An antibody Fv against a YgjP-like metallopeptidase domain

The starting design is an antibody Fv that sits across helices, strands and loops of its target, a YgjP-like metallopeptidase domain-containing protein from Bacillota.

Target sequence: MHNYTLIRSKRRTISLRIAQNCDVIVRAPLFCSKITIDKFVADHESWIEKHIKIKKNEPSIEELTKEQIKCLKIKAKKELTEKTRIYSEKIGLYPAYVKITSASRRFGSCTQKNGICYSYRLMLYPEKAIDYVVVHELCHLKHKNHQKPFYDLVKMHMPDYKQRDKLLKTATRIP

Starting design: VH: QVQLQQPGTDLVKPGASVKLSCKASGYNLTNQYIHWVKQRPGQGLEWIGNIQLDSGDTNQNEKFKNKATLTVDKSSSTAYMHLSSLTSEDSAVYYCAIARFGLKYWGQGTTLTVSS VL: DIVMTQSQKFMSTSVGDRVSVTCKASQNIDDLVAWYQQKPGQSPKALIYSVDLRESGVPDRFTGSGSGTDFTLTISDVQSEDLTEYFCEQIDDDPVTFGGGTKLEIK

The two are predicted to dock like this:
């Protein structure tokens, strides 16, 4: 049974919430017995475990304000479009378009129609990591999978790509 | 840097078929798509579809699936659009284009006239 | 299909004026809007990519703005060669669709 913070107030129902820091918070009526509250929490253990996991896996985007997100999208559009143009000329592969998205699970993607998408969250990372994502997606214009020919092409244009990829996994998300 | 060459005009009878061509030349044409766009007088531009020069893979506007068939000759870097069962509504200028950060390179267009 | 609407088919202006051509999308397309110029008898020429990114060789008097569903091409200090037709385009979803066009004419 999970430890929980109990808050009693003037209410008729028991409510259960997972705070941002993953604390279990229970709000209960003033005169609700501890036994009833403990049973309620025990009966909802699987819900609690599921939602703690969800909170732990949420990206830092919930810590950004709408204004911060707007600024990141403006920066991403300008910088990622320009970086893509520069690397396109170096590599000889050209996307049909570049789009900035709010995707949280990946930093970039390439469609079968040669569109390239970047998450604005990519701008929170070191420039070497940003450049790797750009080259990675451009190489998808030739190879739409992650097999050996794809990585051979990436390595040809960016020999240190493995070190740059590590930066995406270890770098601070918010400078 | 990239050029798209199209014949200037074509005159055909109603009910016939025609094959319009678009020859691409220039640097770095690998995996590029040729887009086809229709423009009738006094009307806007309509996207017909596209075809990849290397693979022949196509994406097509559902509106034109029974009107237009897109093919490619890899050896000459030439895209073709076959238009069937021609009517006066098919009279238009047909452009080909290549997208590089939007539709940047355009052919001069072929003016198709369907007339008896 | 995403409908791109240019509500003004014709607009009158004078050389030296500032004019704005508008385009409205039937749904949110973020910033995936491009603008094209077309002179009589010629193919379209790309002016603006992704709302506000000017193509190489396009004069500074051409600027783009907007987001979501409402987009604007602004021409400051209009020149005689600018008195032609302008189209918006969306590339957010297939099929690619264009606005109906706006023709700038001498006042």

All structures and outcomes here are computed rather than measured, so real binding may differ. Binder residues carry H: or L: for the heavy or light chain, and target residues have no prefix. Numbering is sequential along each chain.

At the center, the third heavy-chain loop makes backbone hydrogen bonds with Pro95 and Ala96 and sets H:Phe101 against Thr84, Arg85 and Val98. The first heavy-chain loop reaches Tyr94, Asn114 and their surroundings, while light-chain aspartates pair with Lys77, Lys99 and Lys113. Each trial alters the best design so far, called the template, and is compared with it.

Trial 1 makes the substitution L:Leu53Phe in the second light-chain loop, where leucine rests against Lys77 and Thr81 of a target helix. It scores above the template and is carried forward. The ring touches the same residues, perhaps covering their nonpolar parts more fully. Elsewhere, L:Leu32 replaces L:Tyr49 against Tyr97, L:Tyr49 loses its hydrogen bond to Val98, and the heavy chain reaches Lys142.

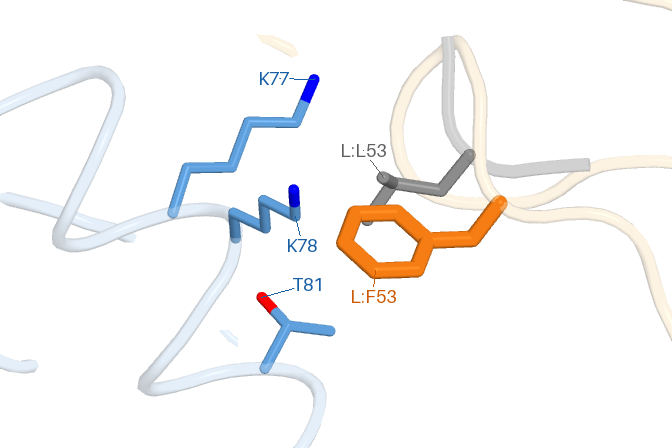
L:Leu53Phe beside Lys77, Lys78 and Thr81, with the old side chain gray, the new one orange and target residues blue. Throughout, dashed lines are the polar contacts of just the one model drawn; the text counts only contacts that most of the models share.

Trial 2 tests H:Asn28Ser, where asparagine lies against Gly92 and Tyr94. The design scores level with the template, which stays. Serine keeps both contacts and hydrogen bonds to the Gly92 backbone, suggesting that either small polar residue serves.

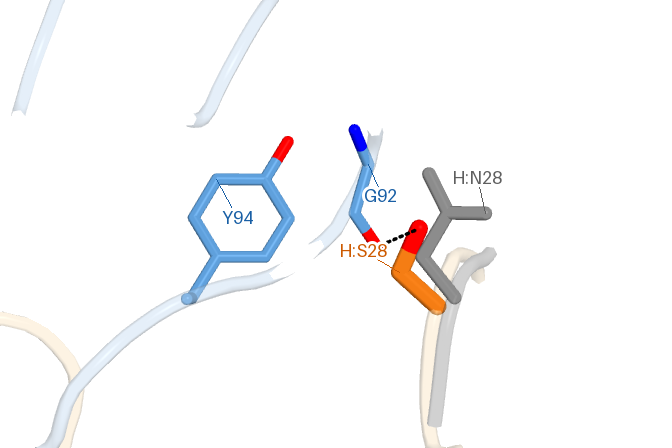
H:Asn28Ser with Gly92 and Tyr94.

In trial 3, L:Asp31Glu lengthens a side chain that forms a salt bridge with Lys77. The result is about even, and the aspartate stays. Glutamate makes the same bridge, probably because the flexible lysine accommodates either length.

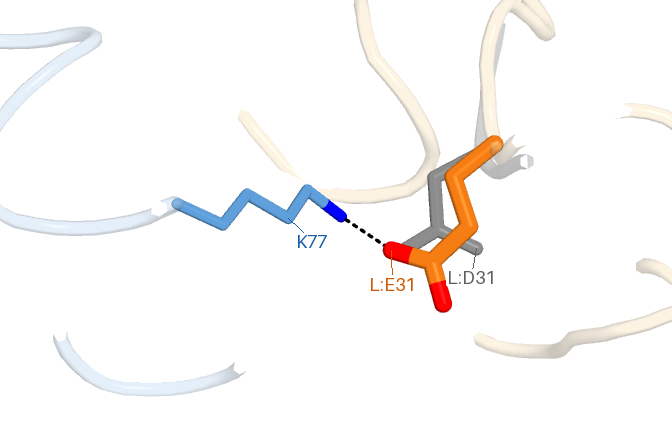
L:Asp31Glu with Lys77.

Trial 4 introduces L:Asp30Asn in the first light-chain loop, where aspartate forms a salt bridge with Lys99. Scoring above the template, this design replaces it. Asparagine still touches Lys99 but gives up the bridge, so the contacts do not explain the gain. Possibly, with L:Asp92 already paired to that lysine, another carboxylate does not repay the cost of shedding its water.

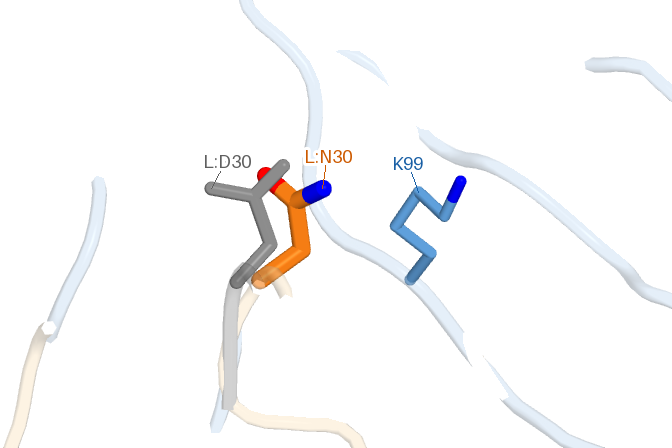
L:Asp30Asn with Lys99.

Trial 5 combines H:Tyr33His, L:Tyr49His and L:Ser50Asp. Beforehand, H:Tyr33 hydrogen bonds to the Gln112 backbone and touches Lys113 and Asn114, framework residue L:Tyr49 grazes Thr81 and Arg85, and the L:Ser50 backbone bonds to Lys77. The combination scores below the template and is dropped. H:His33 keeps only Lys113, L:His49 hydrogen bonds to Arg85, and L:Asp50 pairs with Lys77 as L:Asp31 lets go. The new salt bridge may merely replace an old one, though no single substitution can be blamed.

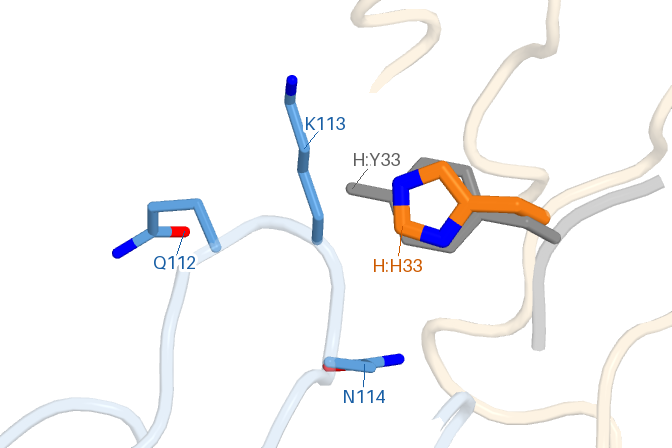
H:Tyr33His with Gln112, Lys113 and Asn114.

Trial 6 brings together H:Asn31Leu, H:Asn59Arg and L:Phe53Ser. In the template, H:Asn31 hydrogen bonds to Asn114 and the backbones of Leu141 and Lys142, H:Asn59 touches Lys113, and L:Phe53 covers Lys77 and Thr81. This design scores far below the template and is set aside. Leucine keeps the bond from its backbone to Asn114, but its side chain cannot hydrogen bond. Arginine adds a bond to the Gln112 backbone, serine hardly reaches Thr81, and L:Asp31 loses its salt bridge. Lost polar contacts and lost helix coverage may both contribute.

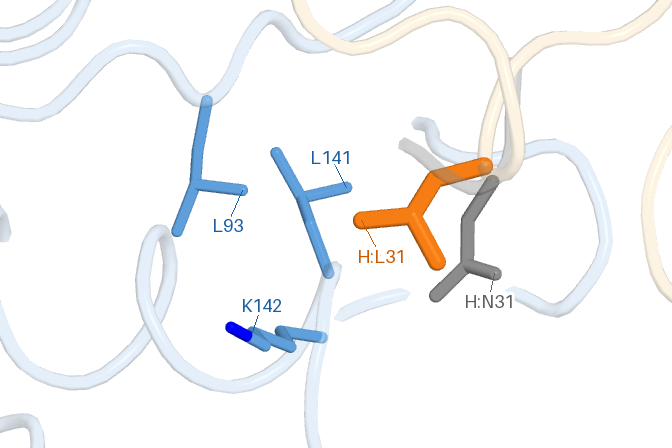
H:Asn31Leu with Leu93, Leu141 and Lys142.

Trial 7 changes only the ring lying against Lys77 and Thr81, through L:Phe53His. It scores below the template, so phenylalanine remains. Histidine holds Thr81 alone, and the bridge from L:Asp31 to Lys77 disappears. Taken with the leucine result, this suggests that the helix favors a large nonpolar side chain over a smaller or more polar one.

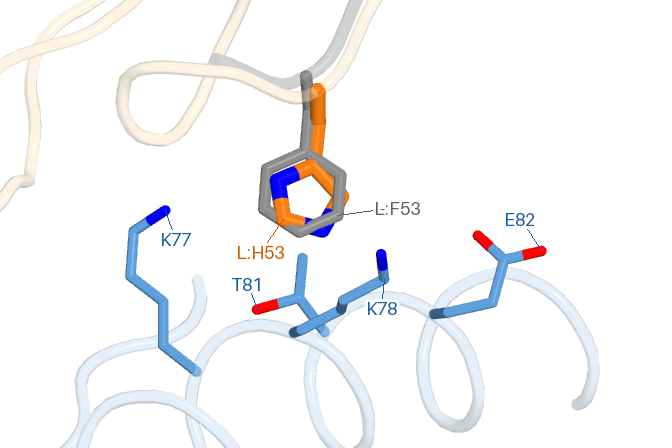
L:Phe53His with Lys77, Lys78, Thr81 and Glu82.

In trial 8, L:Leu32Trp replaces a leucine that contacts Tyr97 and Lys99. The variant scores far below the template and is discarded. Tryptophan lies against Val98 and Lys99, L:Ile91 loses Tyr97, and L:Asp92 loses its salt bridge to Lys99. New hydrogen bonds involving backbone atoms appear, but the bulky ring seems to push its neighbors out of a better arrangement.

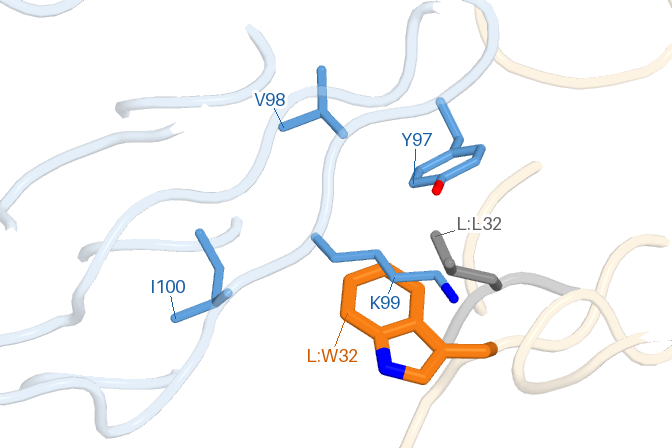
L:Leu32Trp with Tyr97, Val98, Lys99 and Ile100.

Trial 9 makes L:Asp92Glu in the third light-chain loop, at the acid paired with Lys99. It scores on a par with the template and is not adopted. The salt bridge persists, so charge probably matters more here than length.

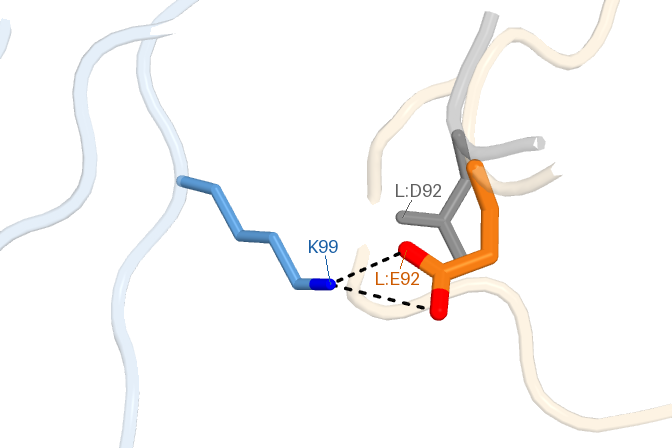
L:Asp92Glu with Lys99.

Trial 10 takes L:Ser50Asp alone, at the serine whose backbone bonds to Lys77. It scores far below the template, and serine stays. The backbone bond survives, but this time the aspartate forms no salt bridge, while L:Asp31 loses its bridge to Lys77 and L:Phe53 loses contact with that lysine. Another negative charge near L:Asp31 and L:Asp52 plausibly disturbs an already acidic cluster.

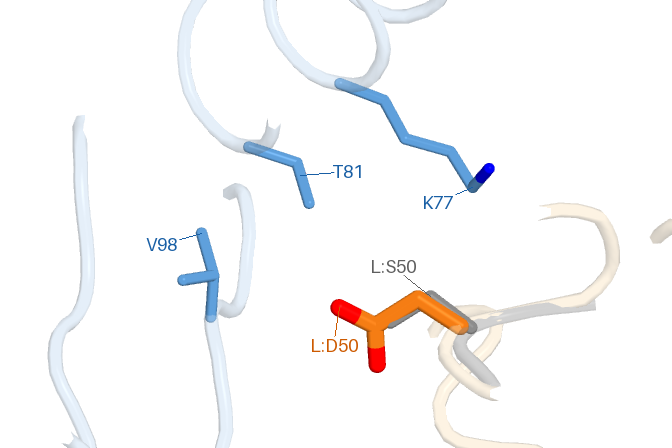
L:Ser50Asp with Lys77, Thr81 and Val98.

Trial 11 applies H:Tyr33Gln to the tyrosine spanning Gln112, Lys113 and Asn114. The two designs score about alike, leaving the template in place. Glutamine touches only Asn114, and the contacts do not explain why losing the others costs so little.

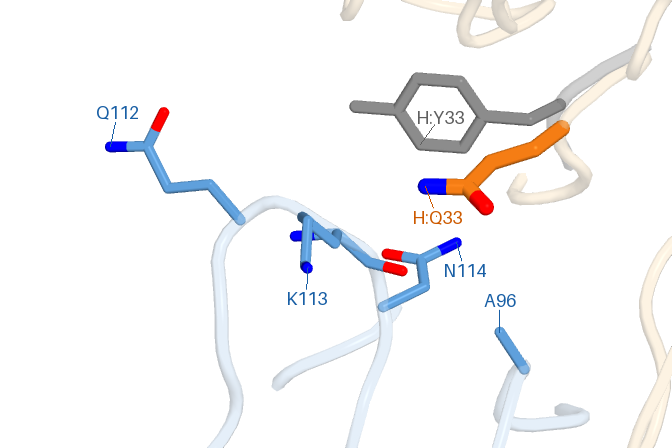
H:Tyr33Gln with Ala96, Gln112, Lys113 and Asn114.

Trial 12 joins H:Phe101Tyr, H:Gly102Leu and L:Asn30Glu. H:Phe101 sits among Thr84, Arg85, Pro95 and Val98, it and H:Gly102 make the central backbone bonds, and L:Asn30 touches Lys99. The result scores far below the template and is not kept. The binder cannot be placed reliably, so its new contacts are unknown. An added hydroxyl or a side chain in place of glycine could crowd the center, and glutamate restores a charge removed earlier, but these effects cannot be separated.

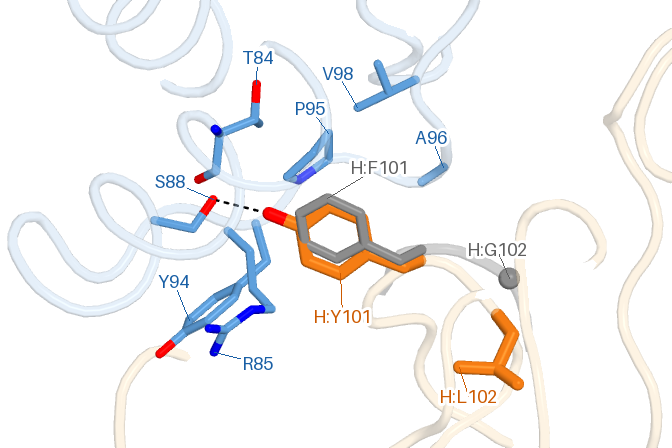
H:Phe101Tyr and H:Gly102Leu with Thr84, Arg85, Pro95, Ala96 and Val98.

Trial 13 combines H:Asn31Tyr, H:Tyr33Trp and L:Ile91Met. The asparagine bonds to Asn114, Leu141 and Lys142, the tyrosine spans Gln112 to Asn114, and the isoleucine touches Tyr97. This design scores above the template and takes its place. H:Tyr31 lies against Leu93 and Leu141, hydrogen bonds to the Tyr94 backbone as H:Gln32 releases it, and keeps the bond to Asn114. H:Trp33 bonds to the Gln112 backbone and rests on Gln112 and Lys113, while L:Met91 retains Tyr97. Added nonpolar contact is a plausible reason, but the credit belongs to the set.

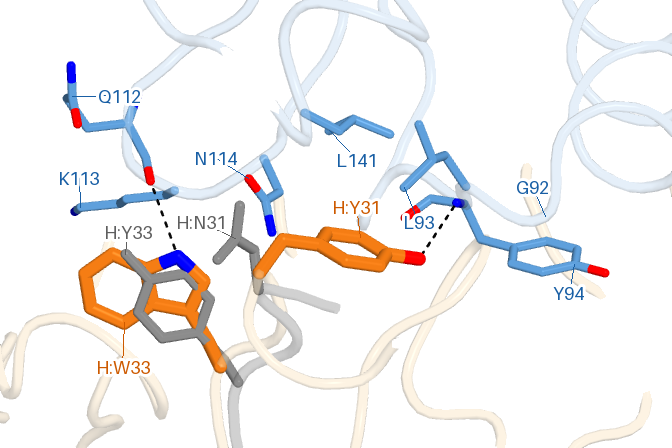
H:Asn31Tyr and H:Tyr33Trp with Leu93, Tyr94, Gln112, Lys113, Asn114 and Leu141.

In trial 14, L:Leu32Ser replaces the leucine against Tyr97 and Lys99. It scores far below the template, which is retained. Serine only brushes Tyr97, Val98 and Lys99, and across the interface H:Tyr31 loses Leu93, Tyr94 and Leu141. The small polar residue probably leaves a gap that lets the binder shift.

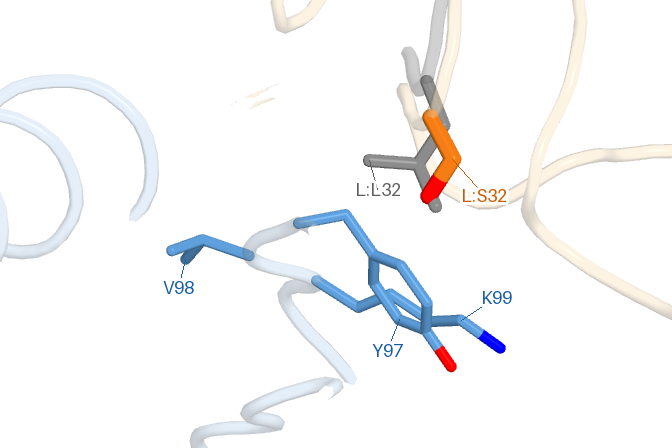
L:Leu32Ser with Tyr97, Val98 and Lys99.

The best design overall comes from trial 13 and carries H:Asn31Tyr, H:Tyr33Trp, L:Asp30Asn, L:Leu53Phe and L:Ile91Met. It scores far above the starting design, and its interface is predicted with confidence.

Final design: VH: QVQLQQPGTDLVKPGASVKLSCKASGYNLTYQWIHWVKQRPGQGLEWIGNIQLDSGDTNQNEKFKNKATLTVDKSSSTAYMHLSSLTSEDSAVYYCAIARFGLKYWGQGTTLTVSS VL: DIVMTQSQKFMSTSVGDRVSVTCKASQNINDLVAWYQQKPGQSPKALIYSVDFRESGVPDRFTGSGSGTDFTLTISDVQSEDLTEYFCEQMDDDPVTFGGGTKLEIK

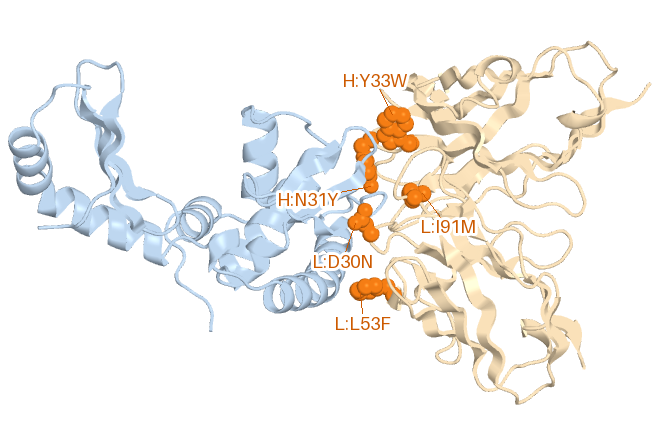
The final complex, with the target pale blue, the binder pale orange and the side chains that differ from the start as orange spheres.

For this target, the predictions favor keeping H:Phe101 and H:Gly102 in backbone contact with the loop at Pro95 and Ala96, although neither is tested alone. Around that center they favor a large nonpolar ring, L:Phe53, on the helix at Thr81, and a medium nonpolar side chain, L:Leu32, against Tyr97 and Lys99. The aromatic H:Tyr31 and H:Trp33 are favored as a group with L:Met91.

The predictions also favor selective use of charge against the target's lysines. Either acid serves at L:31 for Lys77 and at L:92 for Lys99, while L:Asp52 and L:Asp94 remain paired with Lys77 and Lys113. Neutral asparagine and serine are preferred at L:30 and L:50. The changes to avoid, by these predictions, are acids at those two positions, polar replacements for L:Phe53, and a much larger or much smaller residue in place of L:Leu32.